The target is a cadherin domain of human protocadherin gamma-C4, a cell-surface adhesion protein.

Target sequence: QQSSYRISVLESAPAGMVLIQLNASDPDLGPSGNVTFYFSGHTPDRVRNLFSLHPTTGKLTLLGPLDFESENYYEFDVRARDGGSPAMEQHCSLRVDLLDVNDNAPYI

The starting binder is an 85-residue minibinder: LRVNFYLFFLGPNGINVSELERIDNRLRKRFPDRGNLNLIIIVYKDSYRVTIEDEDSGKRADATGKTLKEAFEIAMRRFEEVLSQ

Modelled complex:
Amino acid sequence: QQSSYRISVLESAPAGMVLIQLNASDPDLGPSGNVTFYFSGHTPDRVRNLFSLHPTTGKLTLLGPLDFESENYYEFDVRARDGGSPAMEQHCSLRVDLLDVNDNAPYI
Amino acid sequence: LRVNFYLFFLGPNGINVSELERIDNRLRKRFPDRGNLNLIIIVYKDSYRVTIEDEDSGKRADATGKTLKEAFEIAMRRFEEVLSQ
């Protein structure tokens, strides 16, 4: 089961862009109506200030301008937790790499 | 089989993970005995490019389509042809 994604995004990506929407239909999670998505507790403020994770839709949204000179990548974990008894939880690791505005070439 | 997703966002559209899970399931059914497949997805403004690469052999195929599903279906057909050589 794949639980990590490597994402590359242009430094010029606009605020409000939805990068990825996490999915609550994983058969290993409990009842689908109770899934909550959230950043892991140790997630740095710089990640929390730049990415929004919607607790019920799972949409990961860019909140503000990216700055390659400040950081050229971000790594963080997100979690999905159901409302079962006992609650089941899964996590997903994300790495977001920034592409310089002058370097749009995809990898081959 | 392990499928490694590499997503490149060069346009404004995002990706729903359910589409990636469907791709993963299709690859697992078709190539259960492969070790690692790299799935490289480039999201342009109005199109998608999908590359499927077998990490061990380096064999690969790619395609572009207006939707992720279309690009993947074409890339998978081409990948099957490459593997049959």

The site includes the target's strand from Y5 to L10 and its stretch from M17 to L22. The binder's first strand pairs with the former, while the following loop and the start of its first helix meet the latter. All structures and effects described here are computed predictions, not measurements. Each variant carries mutations in the binder and is compared with the parent sequence, the best design up to that point.

Could you say whether F to M at position 5, L to V at position 7 and F to N at position 8 favour binding? These strand residues rest against target Y5, I7 and S8 respectively, and binder L7 makes backbone hydrogen bonds with target R6 and S8.

Prediction: No, they are unfavourable. No reliable bound pose emerges. Losing two rings and shortening the leucine may remove too much of the packing that supports the paired strands.

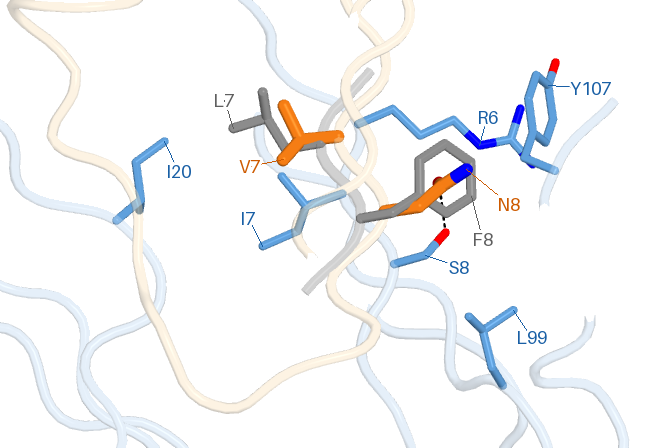
L to V at position 7 and F to N at position 8 near target R6, I7 and S8, with old side chains gray, new ones orange and target residues blue. These views use one predicted model apiece and draw its polar contacts as dashes; only those that persist from model to model count as bonds in the text.

Do Y to S at position 6 and R to W at position 28 affect binding? Binder Y6 lies against target R6, and the helix residue R28 grazes target Q1.

Prediction: They seem to, as binding weakens. The binder's placement becomes uncertain. Serine cannot cover an arginine side chain as a ring can, though the bulky tryptophan may also contribute.

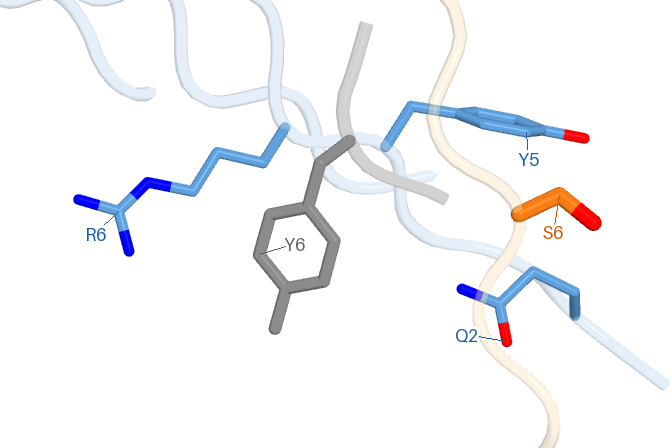
Y to S at position 6, overlaid on the parent's pose, with target Q2, Y5 and R6.

How do L to A at position 7 and F to G at position 9 affect the bound state? Both residues pair with the target's backbone and touch target I7, and binder F9 also reaches target M17 and L19.

Prediction: The bound state is destabilised. The model settles on no clear pose. Two hydrophobic side chains are stripped back at once, and flexible glycine probably makes the strand harder to hold in place.

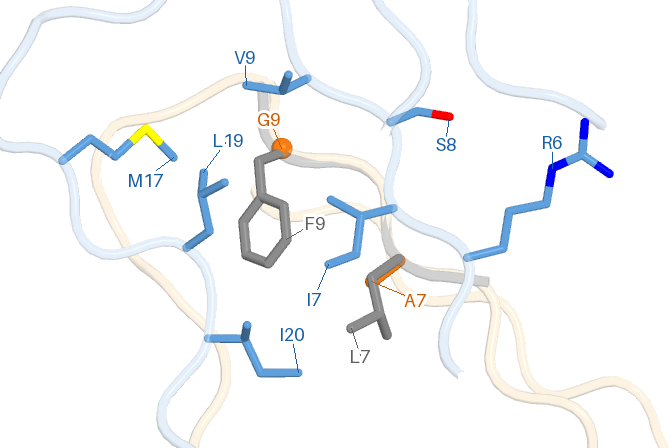
L to A at position 7 and F to G at position 9, overlaid on the parent's pose, near target I7, S8, M17 and L19.

Should R to Q at position 28 and R to F at position 60 be avoided? The two arginines only brush target Q1 and I108 respectively.

Prediction: Not necessarily, since they are neutral. Neither replacement holds a contact, although binder F5 picks up target Q2. Both positions seem peripheral.

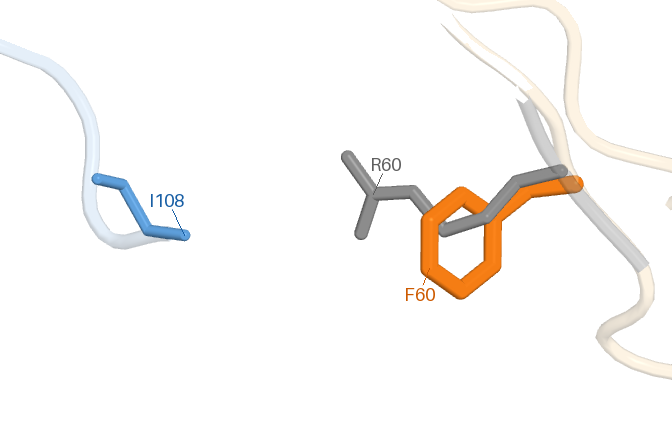
R to F at position 60, with target I108.

Are F to Q at position 5 and V to S at position 17 favourable? Binder F5 touches target Y5. Binder V17, in the first helix, nestles among target Y5, I20, Q21 and L22 and hydrogen-bonds to the Q21 backbone.

Prediction: No, they are unfavourable for binding. No dependable pose is found. Polar side chains probably suit the largely hydrophobic patch around target Y5 poorly, but either mutation could be responsible.

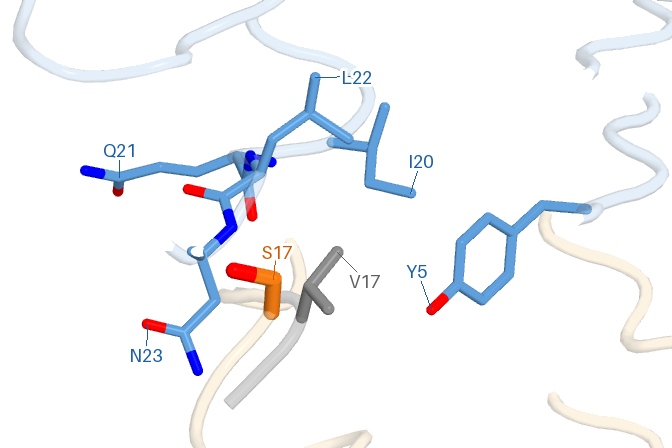
V to S at position 17, overlaid on the parent's pose, with target Y5, I20, Q21 and L22.

Do N to S at position 4 and R to G at position 60 affect binding? Binder N4 has no lasting contact, and binder R60 skims target I108.

Prediction: They don't appear to. Neither new residue engages the target. With both phenylalanine and glycine tolerated, the side chain at 60 seems to matter little.

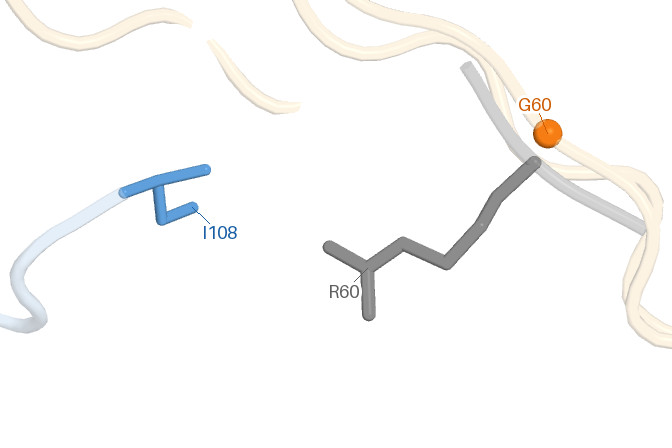
R to G at position 60, with target I108.

What do N to R at position 13 and R to K at position 28 do to the bound state? The loop residue N13 lightly touches target M17 and V18, as binder R28 does target Q1.

Prediction: The bound state is essentially unaltered. Binder R13 keeps the same glancing contacts and K28 has no steady one, so the interface probably changes little.

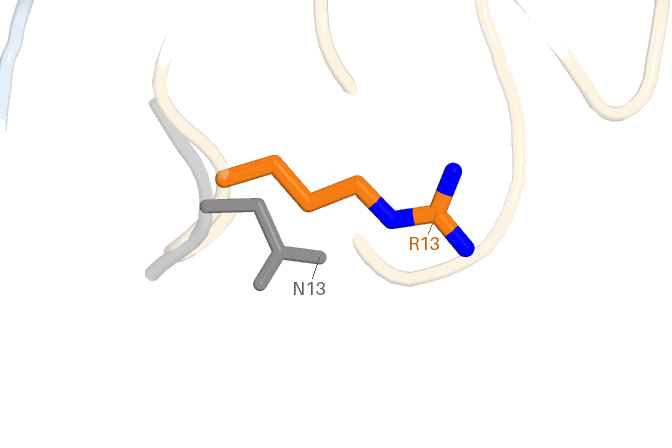
N to R at position 13, with no target residue near enough to draw.

Should G to Y at position 14, R to E at position 49 and D to R at position 62 be avoided? The loop residue G14 just reaches target V18 and L19, while the other two sit in strands without steady target contact.

Prediction: No, they boost binding greatly. Binder Y14 lies across target V18, L19, I20 and Q21, while binder F9 lets go of target M17. A ring covering surface that glycine left bare is the likeliest explanation, though the two charge reversals may help indirectly. This variant becomes the parent sequence.

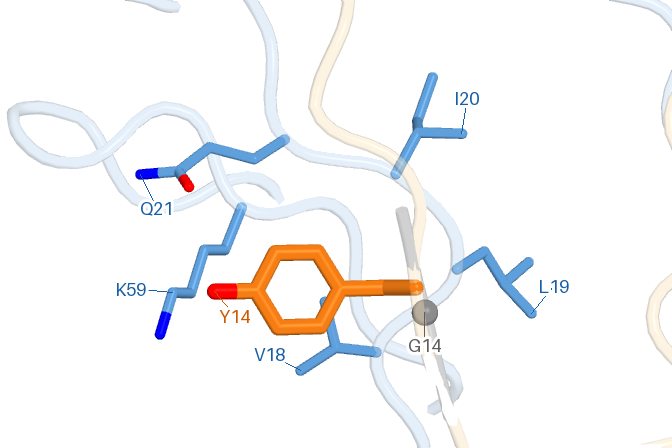
G to Y at position 14, with target V18, L19, I20, Q21 and K59.

Would you call L to Y at position 10 and N to Q at position 16 favourable? In the binder's loop, L10 touches the target's own L10, and N16 hydrogen-bonds to target Q21.

Prediction: Yes, they favour binding. Binder Y10 keeps target L10, adds L99 and A105, and hydrogen-bonds to the backbone of target N104 and A105. Binder Q16 retains the bond to target Q21, and binder F9 trades target I20 for M17. Tyrosine's longer reach and polar tip plausibly help, although it is not tested alone. Both mutations are carried forward.

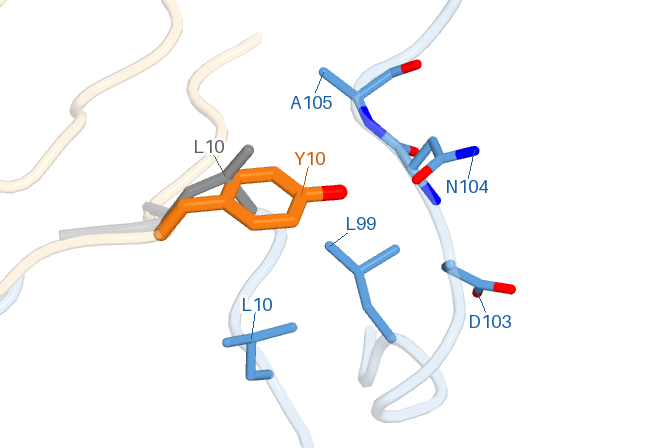
L to Y at position 10, with target L10, L99, N104 and A105.

Do F to I at position 9 and I to P at position 15 affect binding? Binder F9 contacts target I7, M17 and L19 and pairs with the S8 backbone. Binder I15 makes backbone hydrogen bonds with target L19 and Q21.

Prediction: They seem to, as binding improves. Binder I9 keeps only the backbone bond. Binder P15, which has no amide hydrogen to donate, loses the bond to target L19, keeps the one to Q21 and settles against I20.

Nearby contacts shift too. Binder L7 gains target Y5, F8 gains target L99, and Q16 bonds to target N23. Binder Y10 stops packing against target L99 and A105, and Y14 leaves target L19. The contacts alone do not explain the gain, but proline may stiffen the loop, and isoleucine suits a strand. This is the new parent sequence.

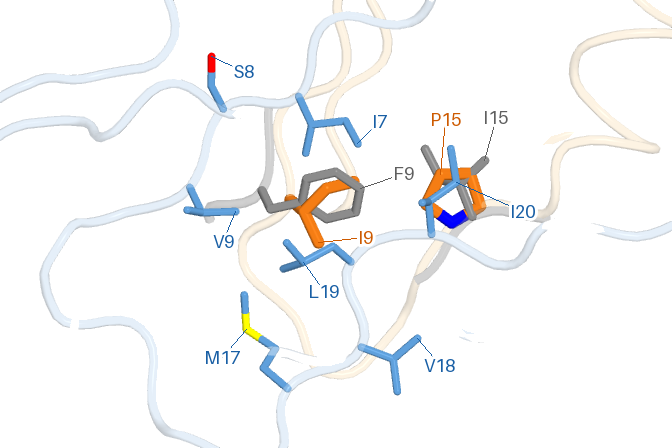
F to I at position 9 and I to P at position 15, with target I7, S8, M17, L19 and I20.

How would you characterise the effect of F to Y at position 8 and S to A at position 84? Binder F8 rests on target S8 and L99, and S84, in the second helix, has no steady contact.

Prediction: The bound state is about as stable as before. Binder Y8 keeps both partners and extends to target A105 and P106. The shared ring probably does the useful work, and the parent sequence stays.

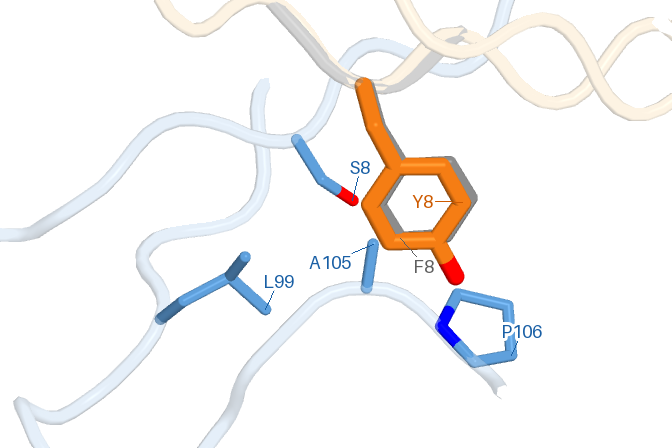
F to Y at position 8, with target S8, L99, A105 and P106.

Should E to Q at position 21, D to E at position 24 and S to R at position 47 be avoided? On the first helix, E21 brushes target Q2 and Y5, and D24 brushes target Q2. The loop residue S47 holds no contact.

Prediction: Not necessarily, as they are neutral for binding. Binder Q21 grazes target Q1 and Y5, and the other two make no lasting contact. Binder L7 loses target Y5 and binder S18 loses target S25, apparently at little cost.

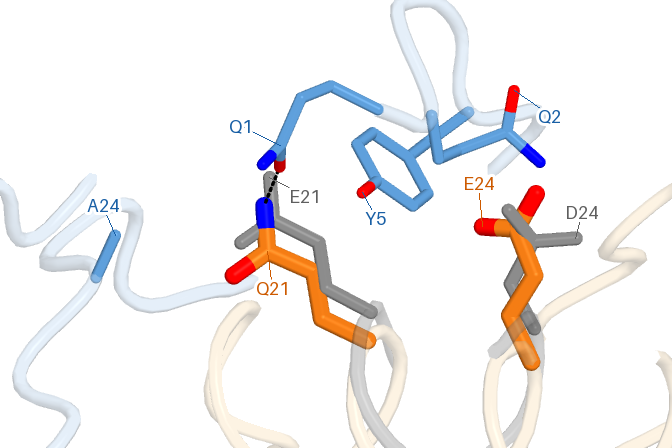
E to Q at position 21 and D to E at position 24, with target Q1, Q2 and Y5.

Are Y to M at position 6 and E to K at position 53 favourable? Binder Y6 lies against target R6, while E53, in the third strand, has no steady target partner.

Prediction: No, they are strongly unfavourable for binding. Binder M6 hardly reaches target R6, and binder I9 gains target I7. The contacts with target Y5 and S25 lost in the previous, neutral variant go again, so they are an unlikely cause. Both replacements of binder Y6 accompany a decline, suggesting that its ring matters, though the charge reversal at 53 could contribute.

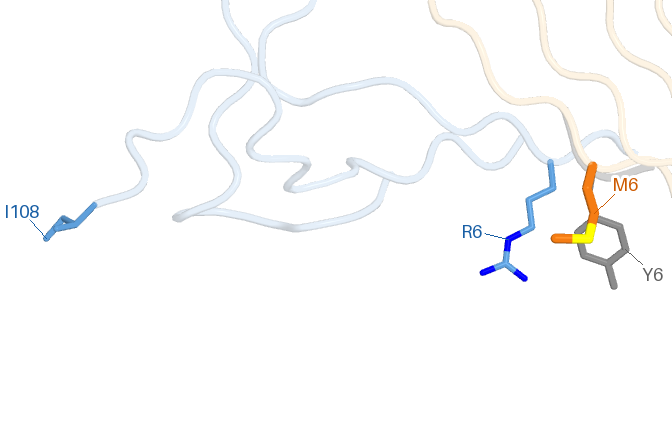
Y to M at position 6, with target R6 and I108.

Do R to L at position 22 and D to T at position 24 affect binding? Of these helix residues, R22 has no steady contact and D24 grazes target Q2.

Prediction: They seem to, as binding weakens sharply. Neither new residue holds on to the target, and the contacts do not explain the drop. Removing two charges might unsettle the helix itself.

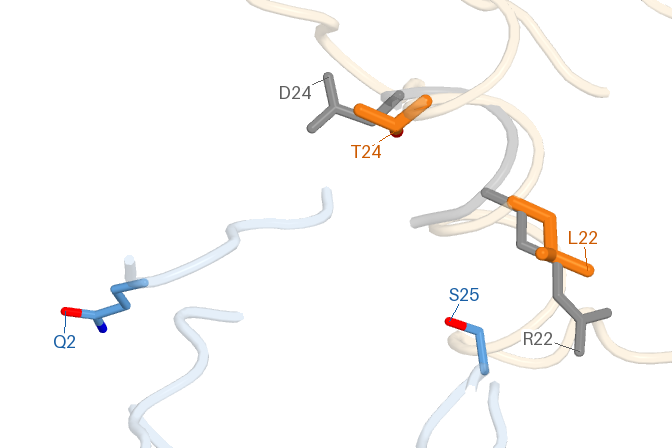
R to L at position 22 and D to T at position 24, with target Q2 and S25.

What is the impact of L to V at position 20 and R to K at position 22 on the bound state? Binder L20 presses against target Y5 from the helix, while R22 has no steady partner.

Prediction: The bound state is greatly destabilised. No trustworthy pose remains. Valine is shorter and less suited to a helix, so it may fall short of target Y5. However, both variants that replace binder R22 fare badly, so that mutation cannot be dismissed.

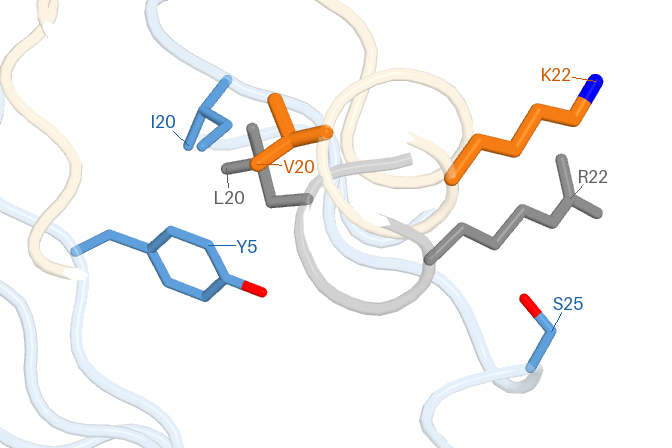
L to V at position 20 and R to K at position 22, with target Y5, I20 and S25.

Should Y to E at position 14 and R to F at position 62 be avoided? Binder Y14 now covers target V18, I20 and Q21 and hydrogen-bonds to target K59. Binder R62 skims target Y107.

Prediction: Yes, binding drops steeply. The binder cannot be placed with confidence. Glutamate could in principle pair with target K59, but it lacks a ring to cover the hydrophobic residues. This supports a role for binder Y14, although position 62 again changes alongside it.

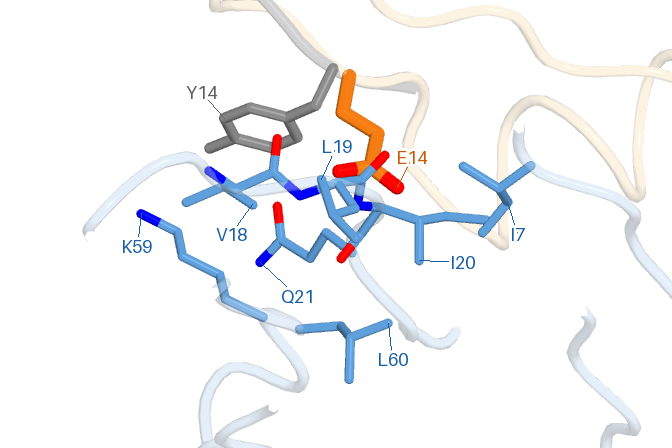
Y to E at position 14, overlaid on the parent's pose, near target V18, I20, Q21 and K59.

Could you say whether F to V at position 5, L to I at position 7 and F to Y at position 8 are favourable? Binder F5 touches target Q2 and Y5, L7 touches target Y5 and I7, and both pair with the target's backbone. Binder F8 rests on target S8 and L99.

Prediction: No, they are highly unfavourable for binding. The pose becomes unreliable. Tyrosine at 8 is tolerated in an earlier variant, which points to positions 5 and 7. Side chains that branch close to the backbone may fit poorly around target Y5 and I7, despite being hydrophobic.

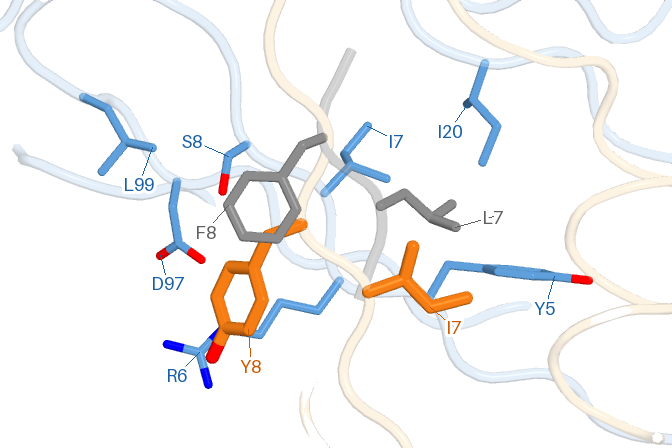
L to I at position 7 and F to Y at position 8, near target Y5, I7, S8 and L99.

Do L to N at position 7, Y to L at position 10 and I to V at position 40 affect binding? Binder L7 contacts target Y5 and I7 and bonds to the R6 and S8 backbone. Binder Y10 touches target L10, and I40, in the second strand, has no steady contact.

Prediction: They seem to, as binding weakens greatly. No clear pose is obtained. Asparagine puts a polar group into a hydrophobic contact, a plausible cause. Leucine at 10 also undoes part of an earlier gain, and valine at 40 might alter the binder's own packing.

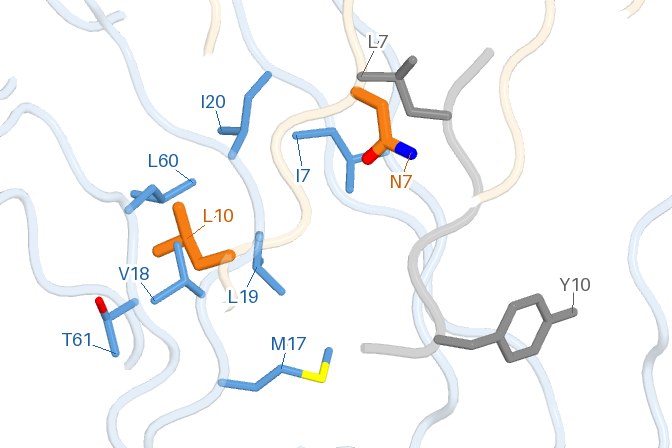
L to N at position 7 and Y to L at position 10, overlaid on the parent's pose, near target I7, M17, L19 and I20.

The best design overall is the variant that introduces I9 and P15, which also inherits Y10, Y14, Q16, E49 and R62. It is predicted to bind far better than the starting binder, with a confidently modelled interface.

Its sequence: LRVNFYLFIYGPNYPQVSELERIDNRLRKRFPDRGNLNLIIIVYKDSYEVTIEDEDSGKRARATGKTLKEAFEIAMRRFEEVLSQ

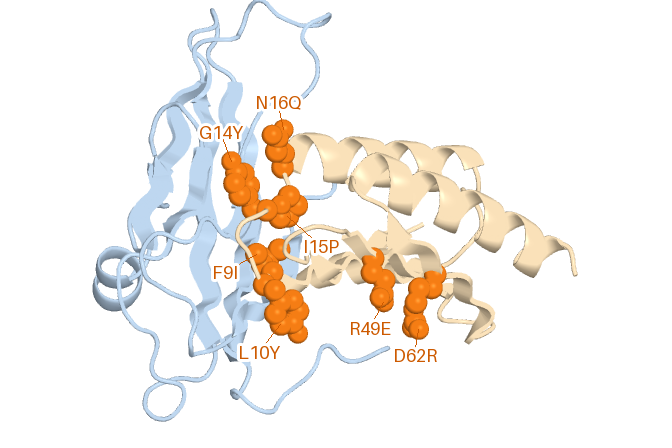
The whole final complex, with the target pale blue, the binder pale orange and side chains that differ from the start as orange spheres.

For this target, the predictions favour a binder whose positions 5 to 9 pair with the target's backbone at R6 and S8. Along that strand they favour phenylalanine at 5, tyrosine at 6, leucine at 7 and either of those rings at 8, while isoleucine suffices at 9. In the loop they favour tyrosines at 10 and 14, the latter covering target V18, I20 and Q21, followed by proline at 15 and a hydrogen-bonding amide at 16. Hydrophobic V17 and L20 in the binder's helix complete the packing around target Y5.

The predictions disfavour small or polar replacements at 5 to 8, 14 and 17, and even conservative swaps at 7 or 20 appear in variants that fare badly. Binder R22 is also worth keeping, for reasons its contacts do not reveal, whereas positions 4, 13, 47, 60 and 84 look tolerant. Because mutations always come in groups, each single-position preference remains an inference.